Designing a minibinder against the Escherichia coli repressor of dicB

A leucine on the target's first helix was the landmark of this site, flanked by another leucine and a tyrosine and followed by a short loop. The target was the E. coli repressor protein of division inhibition gene dicB, and the binder an 84-residue helical miniprotein. Every structure and binding verdict here was computed from a model, and none was measured.

Target sequence: MLKTDALLYFGSKTKLAQAAGIRLASLYSWKGDLVPEGRAMRLQEASGGELQYDPKVYDEYRKTKRAGRLNNENHS

Starting binder: MSMAELKRRVDARVKAMIRAVDEVGPAARPRVSPEEIDRAAVPIRKYARLAKIAVRRGDPRAVARNLRLARRELVRFIRKMRAQ

This is the structural model for those sequences.
């Protein structure tokens, strides 16, 4: 679940935070492009299913992160 | 223009507009509150979402209309944040 898709659905950071069950200040600590996985199911429910939690998206993100920046410094 | 190409252009345009909000809005702090910045950005997000929906429905006229409206709201937002 992309943060931008969730933000566009709820329209405001205030409404997104309310739907995620967090304070607005906590929303500003969200890093990366994805909604924190622990909030995604709640946001799916709050959107009537229009926002979808897909565990494979998070599995792939974690796999890419563990692999690191392959070949970034191997080219010369 | 193909619908795949239109989708790529809309996604890029929306990303750029949201990035501009996230750069310009906080620059008005502390004069403008986080809540006011967020509220002022709502119309931009509304039309950006409608443009993305129009892409999924294959309606390029609605895409153009909603992107134009989102851009107009972004200009208004920037003026508001920079005026005070």
């Amino acid at each position: 679940m992309l943060k931008t898709d969730a933000l566009l659905y709820f329209g405001s950071k205030t409404k997104l935070a309310q739907a995620a069950g967090i304070r607005l200040a906590s929303l500003y600590s969200w890093k990366g492009d994805l909604v924190p996985e622990g909030r995604a199911m709640r946001l799916q429910e709050a959107s009537g299913g229009e926002l979808q939690y897909d565990p494979k998206v998070y599995d792939e993100y974690r796999k890419t992160k563990r692999a690191g920046r392959l070949n970034n410094e191997n080219h010369s | 223009m193909s619908m795949a190409e239109l989708k790529r252009r809309v996604d890029a345009r929306v990303k750029a507009m949201i990035r501009a909000v996230d750069e310009v809005g906080p620059a008005a702090r502390p004069r403008v509150s986080p809540e006011e910045i967020d509220r002022a950005a709502v119309p931009i997000r509304k039309y950006a979402r409608l443009a993305k929906i129009a892409v999924r429905r294959g309606d390029p006229r609605a895409v153009a209309r909603n992107l134009r409206l989102a851009r107009r709201e972004l200009v208004r937002f920037i003026r508001k944040m920079r005026a005070q």

Initially, the binder's second helix supplied most of the interface. Its R45, A48 and R49 gathered around that leucine, target L8, while D38 hydrogen-bonded to target K13 and T14. Salt bridges joined binder D22, R49 and K52 to target K13, E50 and D5, respectively.

The first design carried P34->L/I53->K/N66->Y. P34, on helix 2, grazed target Y28, while I53 and N66 had no lasting target contacts. It was predicted to bind far worse than the start and was dropped. No reliable pose emerged, so the contacts could not explain the loss.

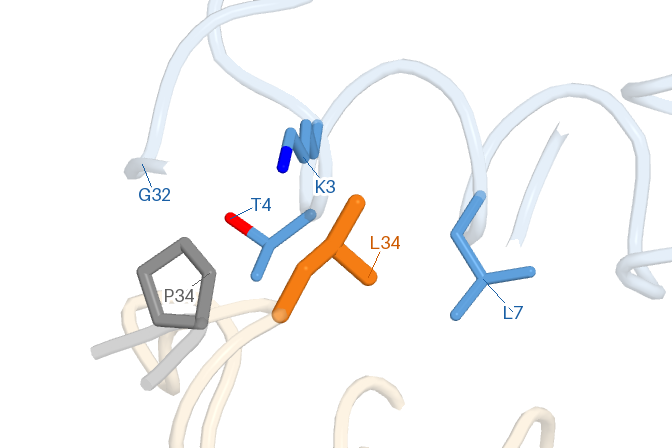
P34->L near target K3, T4, L7 and G32, with the old binder laid onto the new pose (old side chain gray, new orange, target residues blue). In every panel, a dashed line is a polar contact in that particular model; the description keeps to bonds found in a majority of the models.

R29->M/P34->L/A62->G paired the same proline replacement with mutations in a loop and helix 3, both at residues without steady target contacts. Predicted binding improved, making this the current lead. L34 lay against target L24, A25 and Y28, plausibly burying that hydrophobic patch. Binder K15 also gained a salt bridge to target D33, and binder I18 reached target T4 and L7, though no single mutation could be credited.

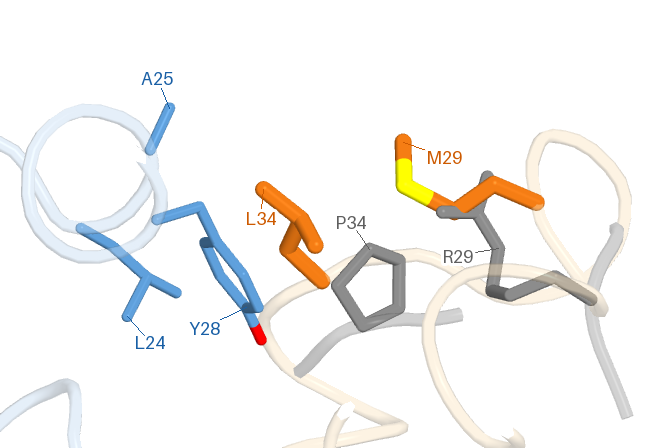
P34->L and R29->M, with target L24, A25 and Y28.

L34->V/R45->S/A48->W changed that leucine, the arginine touching target L7, L8 and the G11 backbone, and the alanine against target L8. The design was predicted to bind far worse and could not be placed with confidence. Serine may have been too short, or tryptophan too bulky.

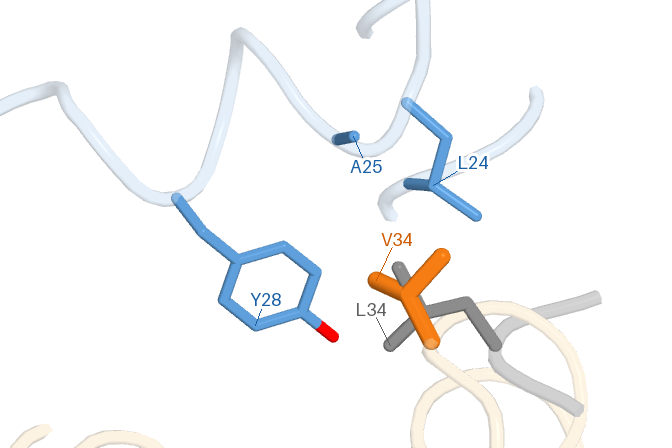
L34->V, with target L24, A25 and Y28.

R45->W/R49->L replaced the arginines lying across target L7, L8 and Y9. Predicted binding was about the same, and the current lead stood. W45 covered target L7 and L8 without the backbone hydrogen bond, and L49 kept L8 but lost Y9. New packing by binder V14 and K52 may have offset those losses.

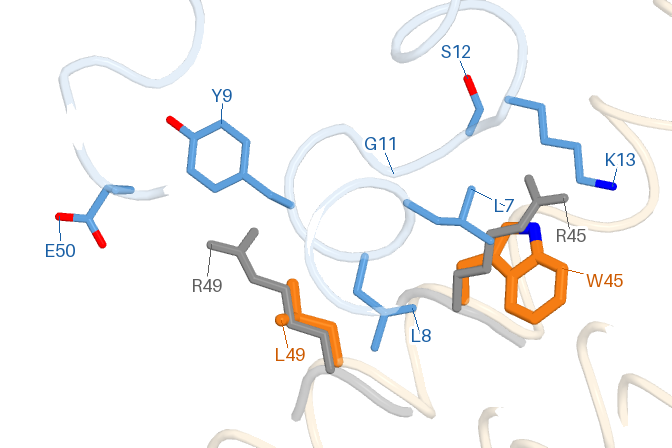
R45->W and R49->L, with target L7, L8, Y9 and G11.

In E35->M/R49->Y/K52->D, the glutamate had rested on target L24, the arginine on L8 and Y9, and the lysine had paired with D5. This design was predicted to bind worse. M35 only brushed target L24, Y49 lost target Y9, and D52 made no steady contact, probably because it presented a like charge to target D5.

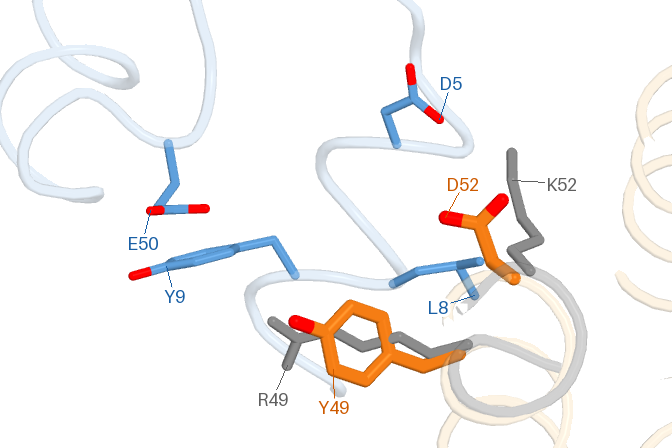
R49->Y and K52->D, with target D5, L8, Y9 and E50.

V14->I/L34->E/D38->Q altered a helix 1 valine grazing target L8, the leucine on the hydrophobic patch, and the aspartate bonded to target K13 and T14. Modelled binding was far worse, with no trustworthy pose. Backbone hydrogen bonds demand precise geometry, which the longer, neutral glutamine may have missed, and a charge on the patch could have added to the cost.

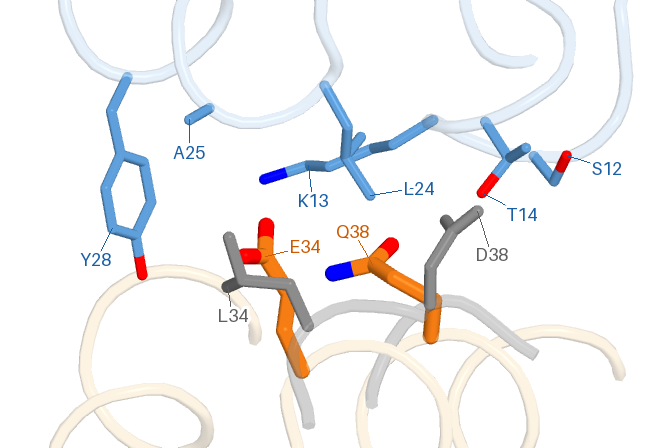
D38->Q and L34->E, with target K13, T14, L24 and Y28.

V14->F/K15->N/A48->W enlarged the valine and alanine beside target L8 and replaced the lysine paired with target D33. It was predicted to bind far worse, and its placement was uncertain. Crowding around target L8 was a plausible cause.

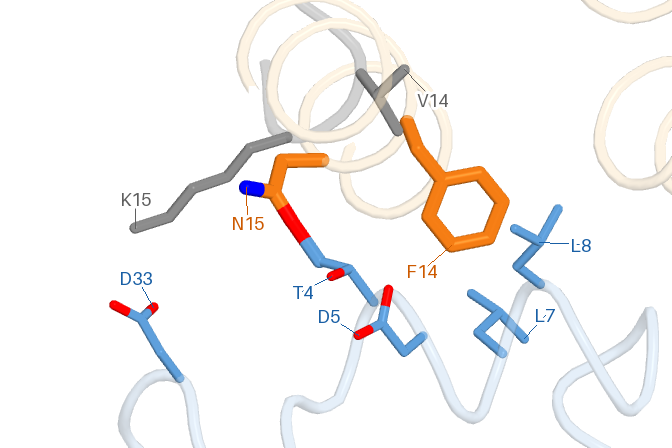
V14->F and K15->N, with target T4, L8 and D33.

L34->P/R45->Y restored proline at the hydrophobic patch and exchanged the arginine on target L7, L8 and G11. The design was predicted to bind better and became the current lead. Y45 spread across target L7, L8, G11 and S12, and binder R49 gained a hydrogen bond to the target Y9 backbone. Since P34 held only target L24, the likelier source of the gain was the flat ring fitting where helix meets loop.

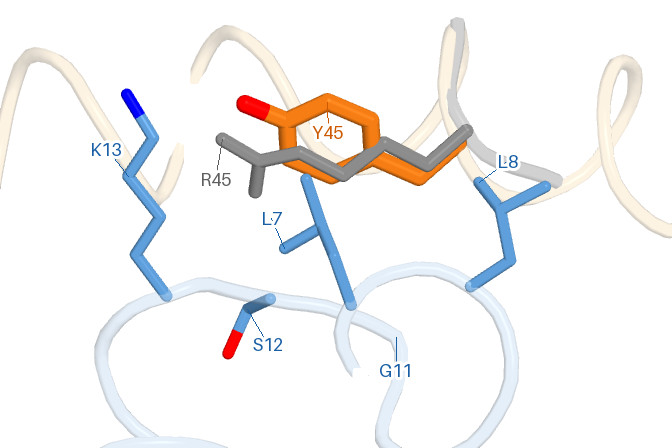
R45->Y, with target L7, L8, G11, S12 and K13.

P34->L/A40->S/I44->M replaced the proline on target L24, along with helix 2 residues that had no steady contacts. Predicted binding was slightly better, and this became the current lead. L34 regained target A25 and Y28, while Y45 slipped off target G11. Fuller coverage of the patch may explain the small gain.

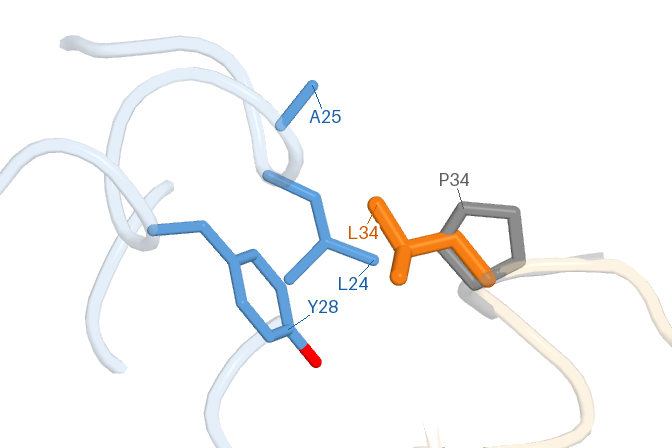
P34->L, with target L24, A25 and Y28.

Y45->N/A48->W changed the tyrosine on target L7, L8 and S12 and the alanine on L8. It was predicted to bind far worse. The binder adopted a different pose, with N45 against target G38 and M41, and W48 on M41. Every design containing W48 had fared very badly, suggesting a lack of room, although that mutation was never tested alone.

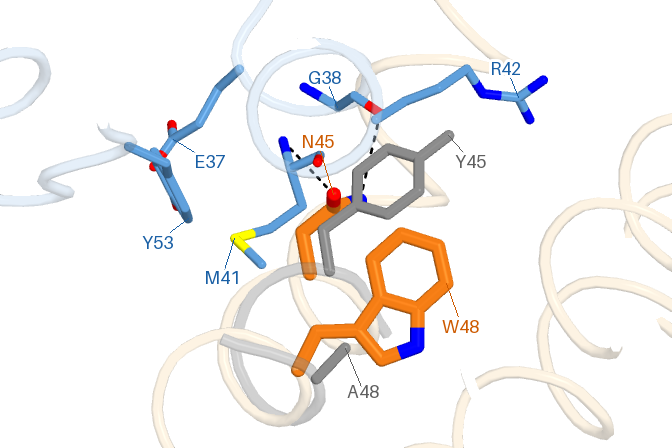
Y45->N and A48->W near target G38 and M41, with the old binder laid onto the new pose.

L34->Y/Y45->F/A48->M varied the leucine on the hydrophobic patch and the same pair beside target L8. Modelled binding was worse. Each new side chain kept its predecessor's partners, but binder R49 lost target L8 as binder V14 and K52 moved onto it. Methionine may have disturbed the packing there, though the contacts gave no clear explanation.

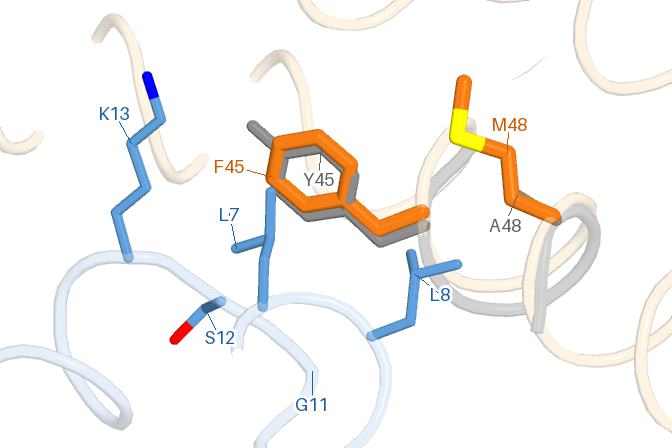
Y45->F and A48->M, with target L7, L8 and S12.

P26->E/L34->P/R71->Q involved a helix 1 proline on target Y28, the patch leucine, and a helix 3 arginine without steady contacts. Predicted binding was essentially unchanged, so the current lead stayed. P34 again held only target L24, but binder E26 and M29 both lay against target Y28, perhaps compensating.

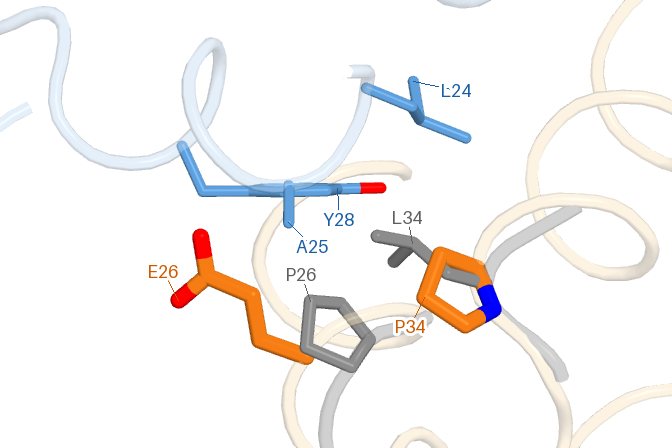
L34->P and P26->E, with target L24, A25 and Y28.

K15->N/I18->S/L34->R replaced the lysine paired with target D33, the isoleucine on target T4, L7 and L8, and the patch leucine. This design was predicted to bind worse. N15 traded the salt bridge for a hydrogen bond to target T4, and S18 scarcely reached the target. R34 still covered the patch, so the loss may have come mainly from helix 1.

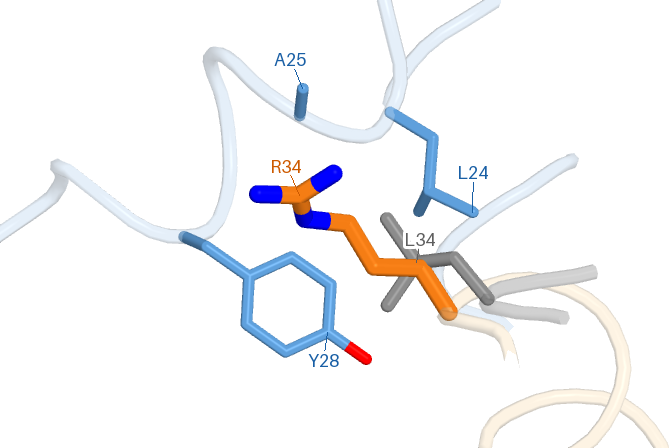
L34->R, with target L24, A25 and Y28.

L34->E/K52->Y changed the patch leucine and the lysine paired with target D5. Binding was predicted to be worse. E34 kept the patch contacts and Y52 leaned on target L8, but the salt bridges to target D5 and D33 disappeared, along with some helix 1 packing. Lost charge pairing and a carboxylate on a nonpolar surface could both have contributed.

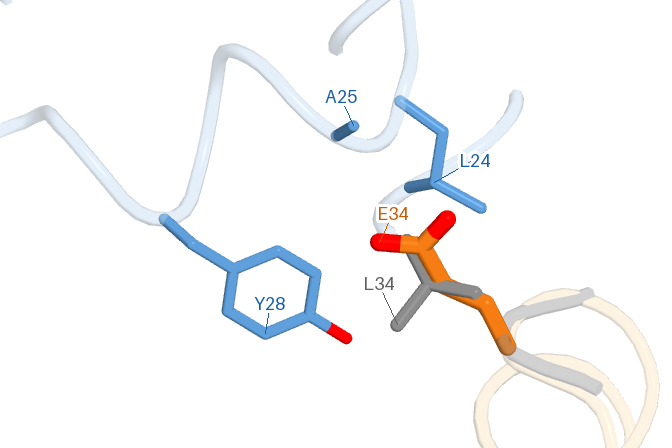
L34->E, with target L24, A25 and Y28.

L34->T/D38->L altered the patch leucine and the aspartate nestled against target S12, K13 and T14. It was predicted to bind far worse. T34 retained only target Y28, and L38 touched target K13 and L24 without hydrogen bonding. Helix 1 also lost contacts, although binder R56 found target E50. Leucine probably left the target's backbone groups without a polar partner.

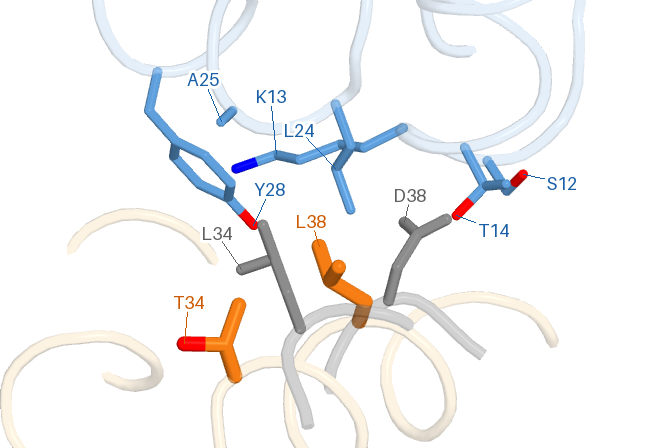
D38->L and L34->T, with target K13, T14, L24 and Y28.

K15->V/P26->W/D38->N changed the partners of target D33 and Y28, together with that same aspartate. Modelled binding was worse. V15 lost the salt bridge, W26 stayed on target Y28, and N38 touched target K13 but made no hydrogen bonds. Asparagine is close to aspartate in shape, which suggested that those bonds depended on the carboxylate.

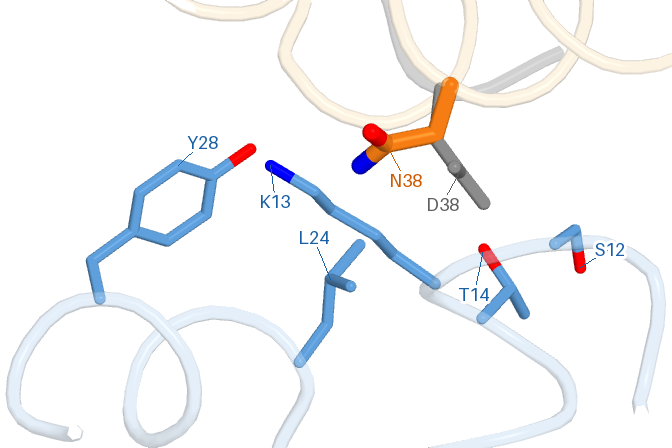
D38->N, with target S12, K13 and T14.

L34->E/V42->A/K52->R replaced the patch leucine, a valine skimming target G11 and S12, and the lysine paired with target D5. The design was predicted to bind far worse. E34 lost target Y28 and binder E35 left target L24, while R52 preserved the salt bridge. Adjacent carboxylates may have suited the patch poorly, but the contacts did not account for so large a drop.

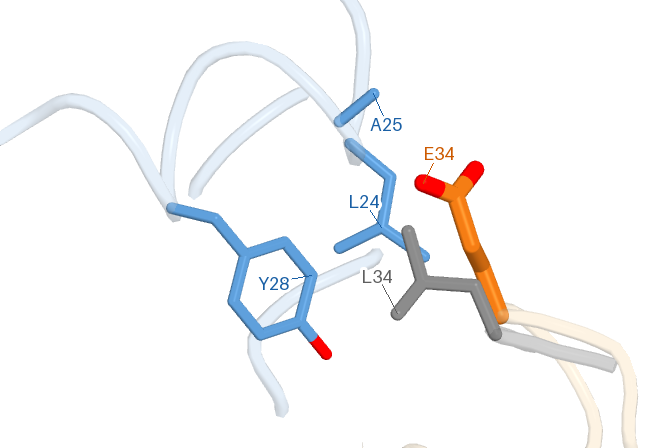
L34->E, with target L24, A25 and Y28.

The best design overall was the one produced by P34->L/A40->S/I44->M. It differed from the start by R29->M/P34->L/A40->S/I44->M/R45->Y/A62->G and was predicted to bind far better than the start, with a confidently modelled interface. Of those mutations, only L34 and Y45 steadily touched the target.

Final binder: MSMAELKRRVDARVKAMIRAVDEVGPAAMPRVSLEEIDRSAVPMYKYARLAKIAVRRGDPRGVARNLRLARRELVRFIRKMRAQ

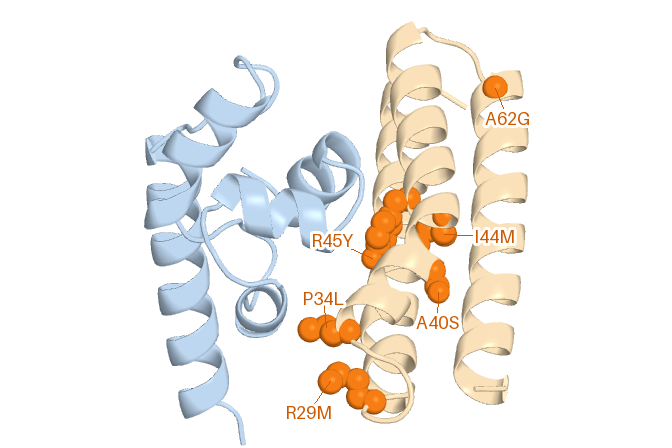
The final complex, with the target pale blue, the binder pale orange, and side chains that differ from the start as orange spheres.

Taken together, the predictions favored a binder that covered both hydrophobic areas of the target and anchored itself to the backbone between them. Around target L7 and L8, that meant tyrosine at binder position 45, a hydrophobic residue such as isoleucine at 18, and a small alanine at 48. On target L24, A25 and Y28, leucine at binder position 34 did best, with proline close behind and binder P26 and E35 alongside. In between, an aspartate at 38 hydrogen-bonded to target K13 and T14. At the rim, binder K15, D22 and K52 complemented target D33, K13 and D5, while binder R49 held target L8 and Y9.

The predictions disfavored replacing binder D38, adding bulk at 48, putting small polar residues at 18 or 45, placing charge at 34, and removing the positive charge at 15 or 52. Because the mutations always came in groups, each of these preferences remained an inference from combined changes.